The target is a DUF7344 domain-containing protein from Halegenticoccus, or possibly one domain of it.

Target sequence: MAAENSELSGRDEVNDVSELLSNPRRQYVVEALDASDGDSVELAALVDDVRELEAADSGGVTDDRTAVALELHHVHLPKLADIGVATYDADRKRVTPDRTRVADLLRAAKEAYRLLSSDA

Starting nanobody, numbered sequentially along the chain: QVQLVESGGGLVQPGGRLRLSCAASGFISSIDMMQWYRQSPGTERELVAAIRRRDGGTDYGDSVKGRFTISRDNAKTTVYLEMNSLKPEDTATYYCSALTDSGNYWGRGTQVTVSS

The predicted pose of the binder on its target:
């Protein structure tokens, strides 16, 4: 009984990490939320932060601002809300991160990466 | 893996109409959103229209709002772009894109030329 609950809990964490790692832009969203201040973040500000992070990693190249906003609004923020990283008020376009959950997920993602490279 | 094939481009006079199609194959259940982009030489790609797979919600670029309509078939494997009241400014290569959990997939594009 307890082993099944532990396995399901561990499997849920693996699924959440996999969801995060499966899309680079979603990773940048979580990083931007982790670095943000205050109780909530406007979508517009989050879009600017994500574009800045992407540009830094790609030598100044990033997607059109409207394209990034559409992806965050329709895809990434809903998926992050599904896994408990944040609450997204789509009408007000405001994101409320769960800062403990954000930090925990980023730490788990780093540990998963370390384990994947441990035999090297 | 998702493959995308665009069709329906061509030469049309100002004020004319065209219908573009984009057929998706492969892991289509992984697609979150289907989009149309366009690009003229020397410019960045511009978002034209998008449709969410989950609920069919649509969004449009400001320059095409009211003139273009994105839609999909019942199987959600083909998306369409109905282009009306075409202008020379609409001349571009039009690309279909599928946003998935692992990023974007792109078609090879189809040319639309609006010329008097």
């Amino acid at each position: 009984m307890a082993a099944e609950n532990s396995e399901l809990s561990g499997r849920d964490e693996v699924n959440d990490v996999s969801e995060l790692l499966s899309n680079p832009r979603r990773q940048y969203v979580v990083e931007a939320l982790d670095a943000s201040d205050g109780d909530s973040v406007e979508l517009a500000a989050l879009v600017d932060d994500v574009r800045e992070l992407e540009a830094a990693d790609s030598g100044g190249v990033t997607d059109d601002r409207t394209a990034v906003a559409l992806e965050l609004h329709h895809v990434h923020l809903p998926k992050l809300a599904d896994i408990g990283v944040a609450t997204y008020d789509a009408d007000r376009k405001r994101v409320t991160p769960d800062r403990t959950r954000v930090a925990d997920l980023l730490r788990a993602a780093k540990e998963a990466y370390r384990l994947l490279s441990s035999d090297a | 893996q998702v493959q995308l094939v665009e069709s329906g481009g061509g030469l049309v006079q100002p004020g004319g109409r065209l219908r573009l199609s984009c057929a998706a194959s492969g892991f289509i259940s992984s697609i979150d959103m289907m989009q149309w982009y366009r690009q003229s030489p020397g410019t960045e790609r511009e978002l034209v229209a998008a449709i969410r797979r989950r609920d069919g919600g649509t969004d449009y670029g400001d320059s095409v709002k009211g003139r273009f309509t994105i839609s999909r078939d019942n199987a959600k494997t083909t998306v369409y772009l109905e282009m009306n009241s075409l202008k020379p400014e609409d001349t571009a290569t039009y690309y279909c894109s599928a946003l998935t959990d692992s990023g974007n997939y792109w078609g090879r594009g189809t040319q639309v030329t609006v010329s008097s």

Every structure and binding change here comes from a model's prediction of each variant's interface, not from measurement.

Following M33F, the target is predicted to be bound worse than by the starting design. The change replaces a flexible methionine in the binder's CDR1 with a bulky aromatic ring. The model cannot place the nanobody reliably with either residue, so no contacts explain the difference. The starting sequence remains the working design.

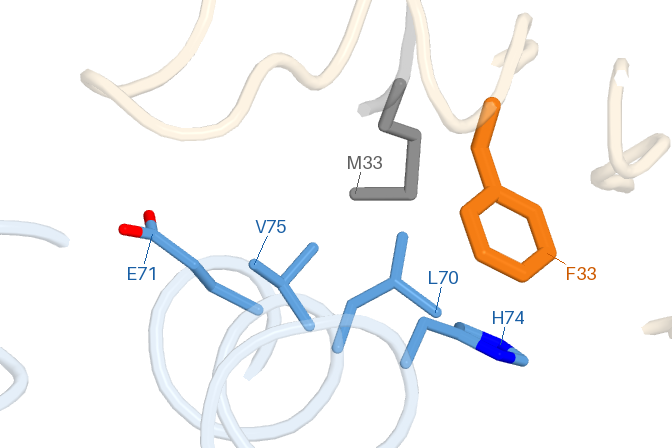
M33F near target L70, E71, H74 and V75, with the old side chain in gray, the new one in orange and the target's residues in blue. The close-ups each come from a single predicted structure, whose polar contacts are dashed; only those that persist from model to model count as bonds in the text.

Our model estimates that N104K boosts binding greatly. With asparagine at this CDR3 position the nanobody has no settled placement; with lysine it docks, and K104 forms salt bridges with the target's loop residue D63 and helix residue E71. A long, positive side chain plausibly anchors the binder at this acidic patch, despite the like charge of target R25 nearby. N104K enters the working design.

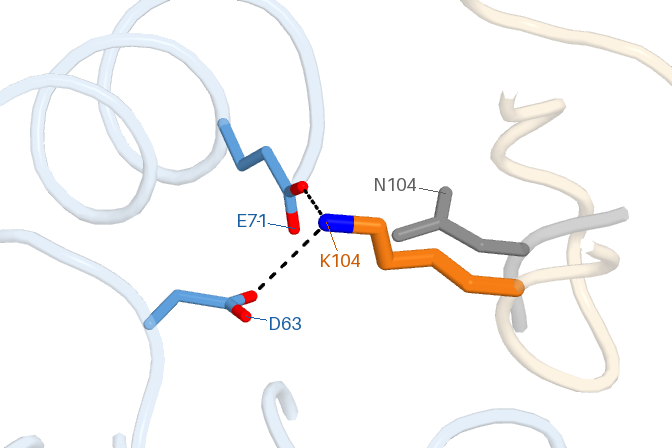
N104K with target D63 and E71.

As for R52H+L99Y, the binder is expected to end up binding far worse. In the working design, R52 in CDR2 hydrogen-bonds to target H74 and rests against it, while L99 in CDR3 lies against target E71 and V75. The variant has no dependable placement. Histidine may lack arginine's reach, or tyrosine may crowd the helix, but this trial cannot separate the two. Both are dropped.

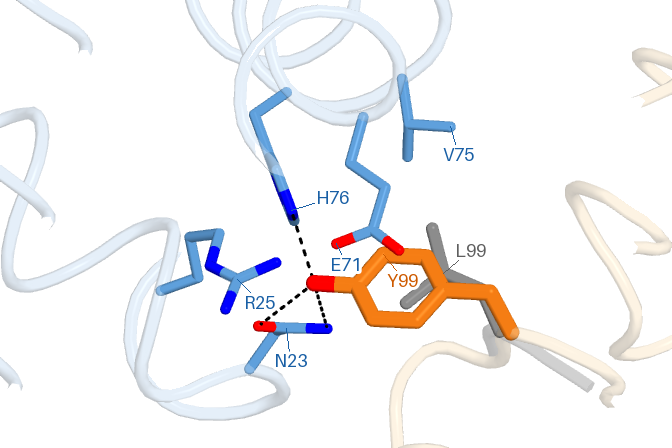
L99Y near target N23, R25, E71, V75 and H76.

Following M33L, predicted binding is weaker than the working design's. M33 lies against target L70 and H74, whereas leucine keeps no steady contact. Hydrogen bonds also disappear elsewhere: from binder Q35 to target E71, and from the backbone of binder T100 and D101 to target N23 and S22. Both side chains are hydrophobic, so methionine's slender, unbranched shape is probably what suits this spot. M33 stays.

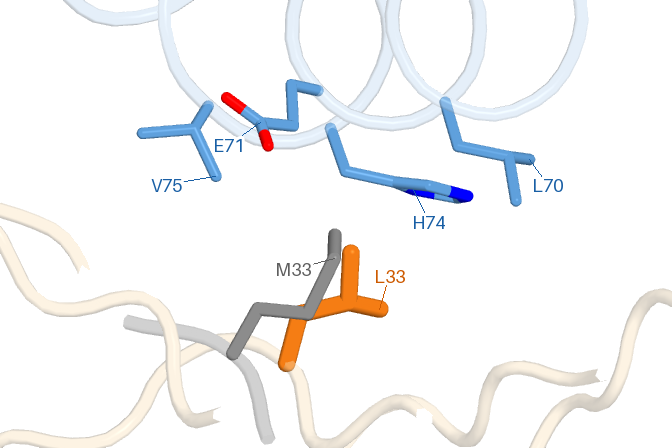
M33L near target L70, E71, H74 and V75.

Our model estimates that Q35K strengthens binding. The CDR1 glutamine hydrogen-bonds to target E71; lysine makes this a salt bridge and also packs against target A67 and E71. The binder's framework gains contacts too, with Y37 hydrogen-bonding to target D63 and L47 settling against target D64. A positive charge beside E71, together with this wider footprint, seems to outweigh the loss of a salt bridge between binder D32 and target K79. Q35K joins N104K in the working design.

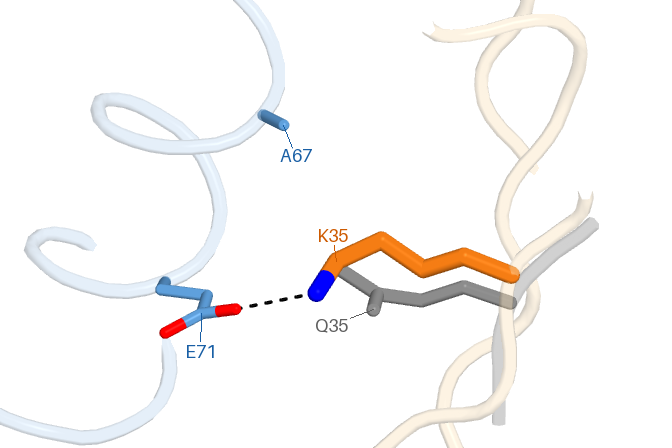
Q35K with target A67 and E71.

As for D32G, the binder ends up with far weaker predicted binding. In the working design this CDR1 aspartate rests against target V75, and with glycine the model no longer finds a convincing complex. That contact alone hardly explains so large a drop. Glycine may loosen the loop, and it also removes a negative charge that has paired with target K79 in an earlier design. D32 is kept.

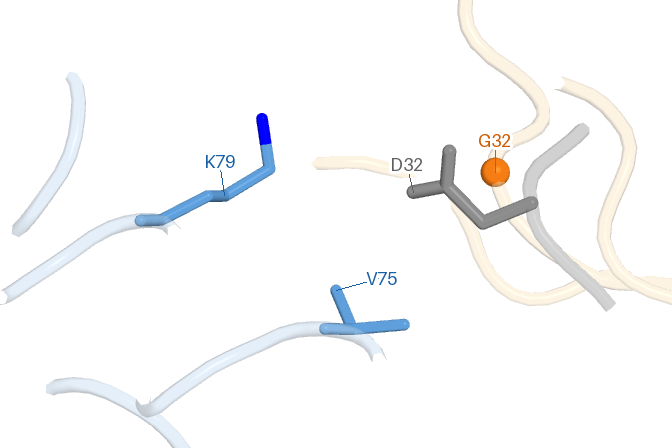
D32G near target V75 and K79.

Following R52N+L99T, the target is expected to be bound less well than by the working design. Binder N52 still touches target H74 but lacks arginine's hydrogen bond. Binder T99 hydrogen-bonds to target E71 and stays against it, but gives up leucine's contact with V75. Elsewhere, binder D32 regains its salt bridge with target K79 and binder M33 reaches target V75, while binder K35 comes close to the like-charged target R25. Either shortened side chain could be responsible, and neither is carried forward.

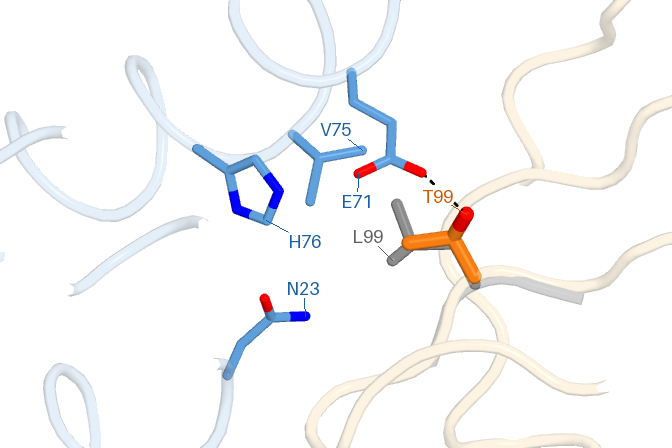
L99T near target N23, E71, V75 and H76.

Our model estimates that R52A diminishes binding. Alanine still touches target H74 but cannot hydrogen-bond to it. The binder's framework also loosens: Y37 loses target D63 and A67, and L47 loses its backbone hydrogen bond to target D64. New contacts from binder D32, M33 and R54 to target K79, V75 and P78 do not compensate. This single change suggests that arginine's long, hydrogen-bonding side chain helps seat the whole nanobody, and R52 stays.

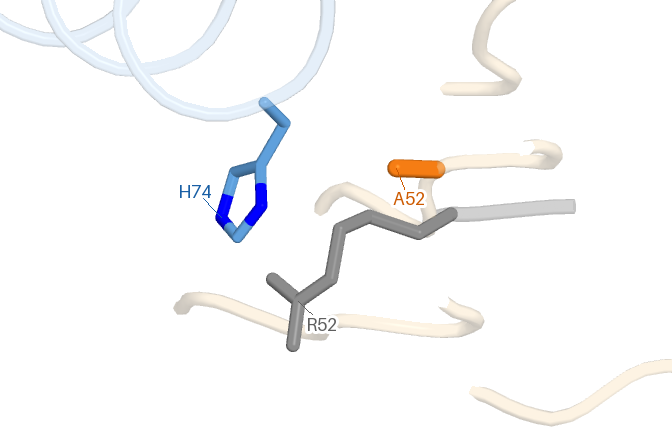
R52A with target H74.

As for D101Y+S102T, the binder is predicted to end up binding much worse. In CDR3, D101 forms a salt bridge with target K79, while S102 only grazes target S22. The variant cannot be placed reliably. It gives up a charge pair, adds a large ring and introduces a branched neighbour all at once, so the cause remains open. The working design is unchanged.

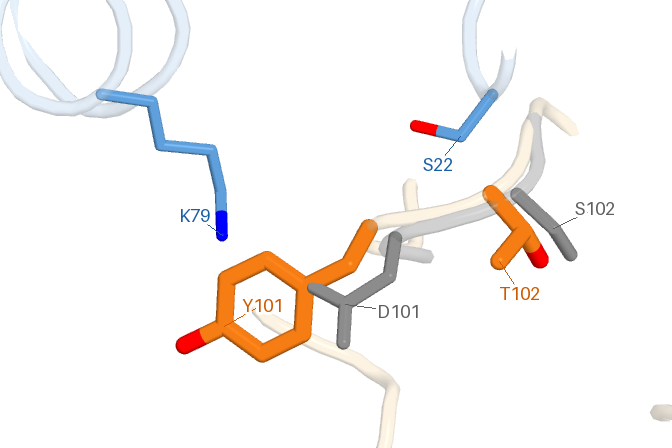
D101Y+S102T laid onto the earlier design's pose, with target S22 and K79.

Following D59L+L99V, modelled binding falls far below that of the working design. D59 in CDR2 lies against target L70, and binder L99 against target E71 and V75; after the changes, no trustworthy complex remains. Leucine might look a natural partner for L70, but a hydrophobic neighbour does not guarantee a fit, and valine may be too short to do the job of L99. Their effects cannot be separated, and both are discarded.

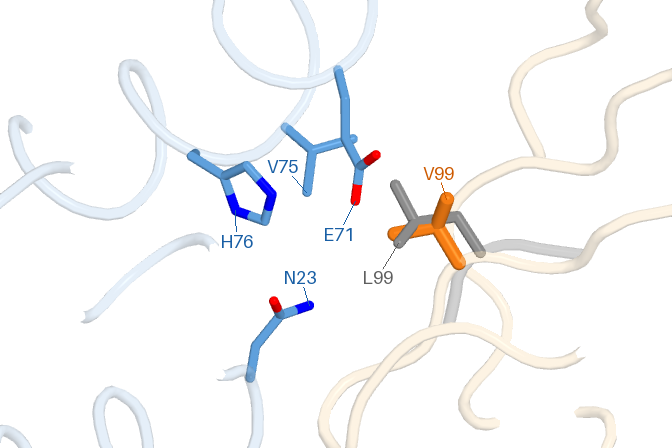
L99V near target N23, E71, V75 and H76.

Our model estimates that M33N+G103Q sharply reduces binding. Binder M33 spans target L70, E71 and H74, while G103 in CDR3 brushes target S22 and N23. The variant loses its defined position on the target. A short, polar asparagine is probably a poor substitute for methionine, given that even leucine falls short, but glutamine could also disturb a loop that relies on glycine's small size. Neither change is kept.

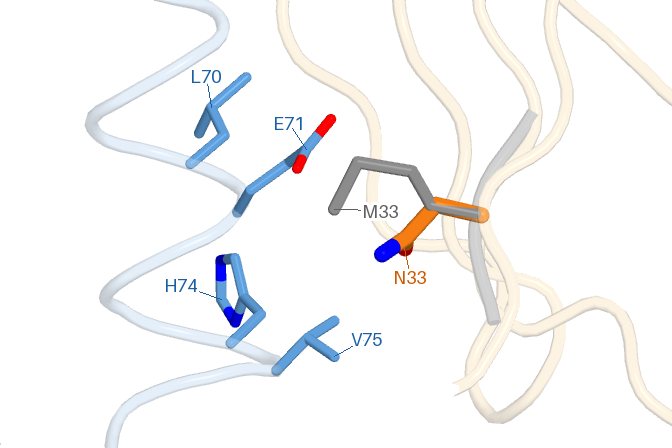
M33N laid onto the earlier design's pose, with target L70, E71, H74 and V75.

As for L99K+G103L, the binder ends up with much poorer predicted binding. Leucine's packing against target E71 and V75 and glycine's light touch on target S22 and N23 give way to an uncertain placement. Lysine could in principle pair with E71, but it would bring a charge beside the hydrophobic V75, and leucine at 103 may be too bulky. Either could account for the drop, so the working design stands.

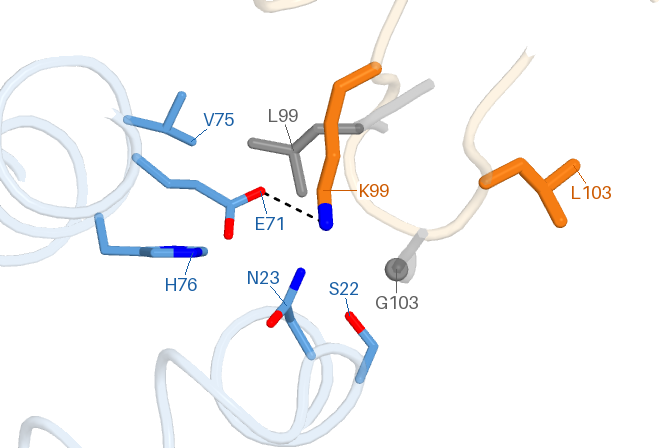
L99K+G103L near target S22, N23, E71, V75 and H76.

Following D59Y+S102E, the target is predicted to be bound far more weakly than by the working design. Binder D59 rests on target L70 and binder S102 barely reaches target S22, and the variant again has no reliable placement. The ring at 59 or the added charge at 102 may fit badly, but these modest contacts do not explain the size of the loss. Both changes are set aside.

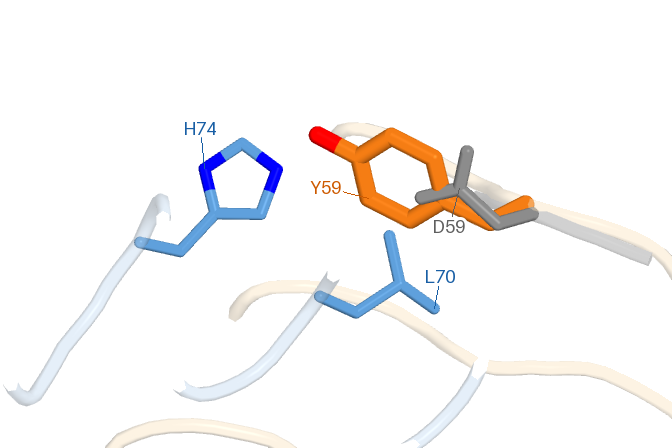
D59Y near target L70 and H74.

Our model estimates that I28T+K104H improves binding. Position 28, in CDR1, has no steady target contact with either residue. Binder K104 forms salt bridges with target D63 and E71 but sits near the positive target R25; histidine instead hydrogen-bonds to E71 and packs against it, without that repulsion. Binder D32 also recovers its salt bridge with target K79. With K35 now supplying a charge for E71, a largely neutral ring may suit position 104 better, though an indirect contribution from I28T cannot be excluded. Both join the working design.

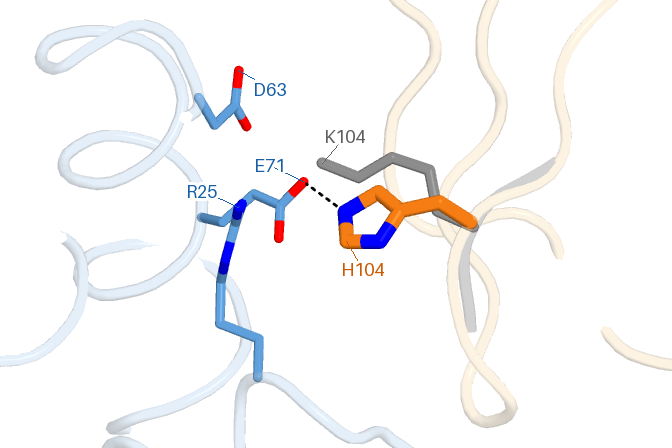
K104H with target R25, D63 and E71.

As for D101H, the binder is expected to end up binding about as well as before. In the working design, D101 forms salt bridges with target R26 and K79 and a backbone hydrogen bond to target S22, but lies near the negative target E19. Histidine loses the salt bridges along with that repulsion, and makes backbone hydrogen bonds to target N23 and R26. The gains and losses seem to cancel, so a negative charge here appears dispensable. D101 stays, since the change offers no clear advantage.

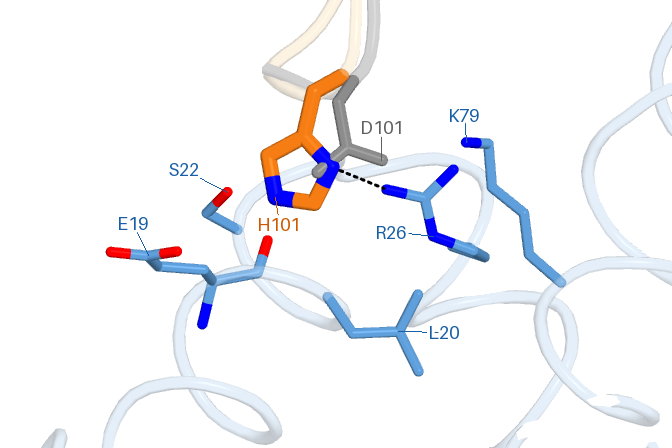
D101H near target E19, S22, R26 and K79.

Following L99N, predicted binding is worse than with the working design. Binder L99 packs against target E71, V75 and H76. Asparagine keeps only E71, to which it hydrogen-bonds, and the backbone of binder D101 gains a hydrogen bond to target N23. As with threonine earlier, a polar bond comes at the price of contact with V75. Here the change is made alone, which suggests that leucine's hydrophobic coverage is worth more, and L99 is retained.

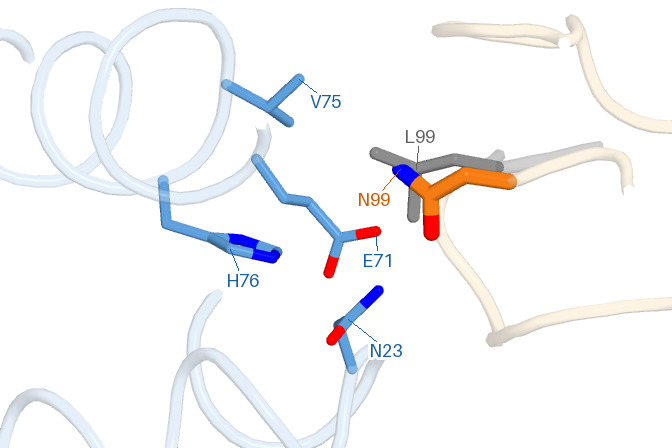
L99N near target N23, E71, V75 and H76.

The best design overall carries I28T, Q35K and N104H. It is predicted to bind far better than the starting nanobody, with a confidently modelled interface.

Final sequence: QVQLVESGGGLVQPGGRLRLSCAASGFTSSIDMMKWYRQSPGTERELVAAIRRRDGGTDYGDSVKGRFTISRDNAKTTVYLEMNSLKPEDTATYYCSALTDSGHYWGRGTQVTVSS

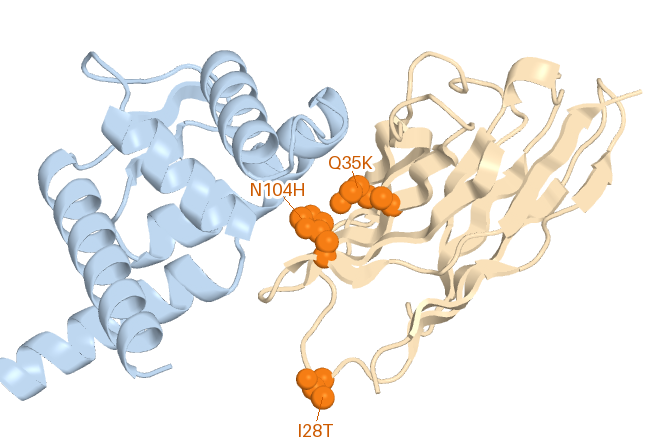
The whole final complex, with the target in pale blue, the binder in pale orange and the side chains that differ from the start as orange spheres.

The predictions favor a binder that pairs with target E71 and packs closely along the helical surface around it. On the binder, that means lysine at 35 for the salt bridge, and at 104 a side chain that engages E71: lysine establishes the complex, and histidine, tested together with T28, features in the best design. They also favor a flexible methionine at 33 against target L70, E71 and H74, leucine at 99 against target E71, V75 and H76, and arginine at 52 to hydrogen-bond with target H74.

Around this core, binder D32 meets target V75 and K79, framework Y37 and L47 hold the region from target D63 to A67, and the backbone of binder T100 and D101 bonds to target N23 and S22. Position 101 accepts histidine about as well as aspartate.

The predictions argue against glycine at 32, leucine at 33, shortening R52, and trading the packing of L99 for a polar bond. Extra positive charge near target R25 may also carry a cost. Larger or more hydrophobic side chains at 59, 102 and 103 appear only in paired changes that fare badly, so they call for caution, although none is shown to be harmful on its own.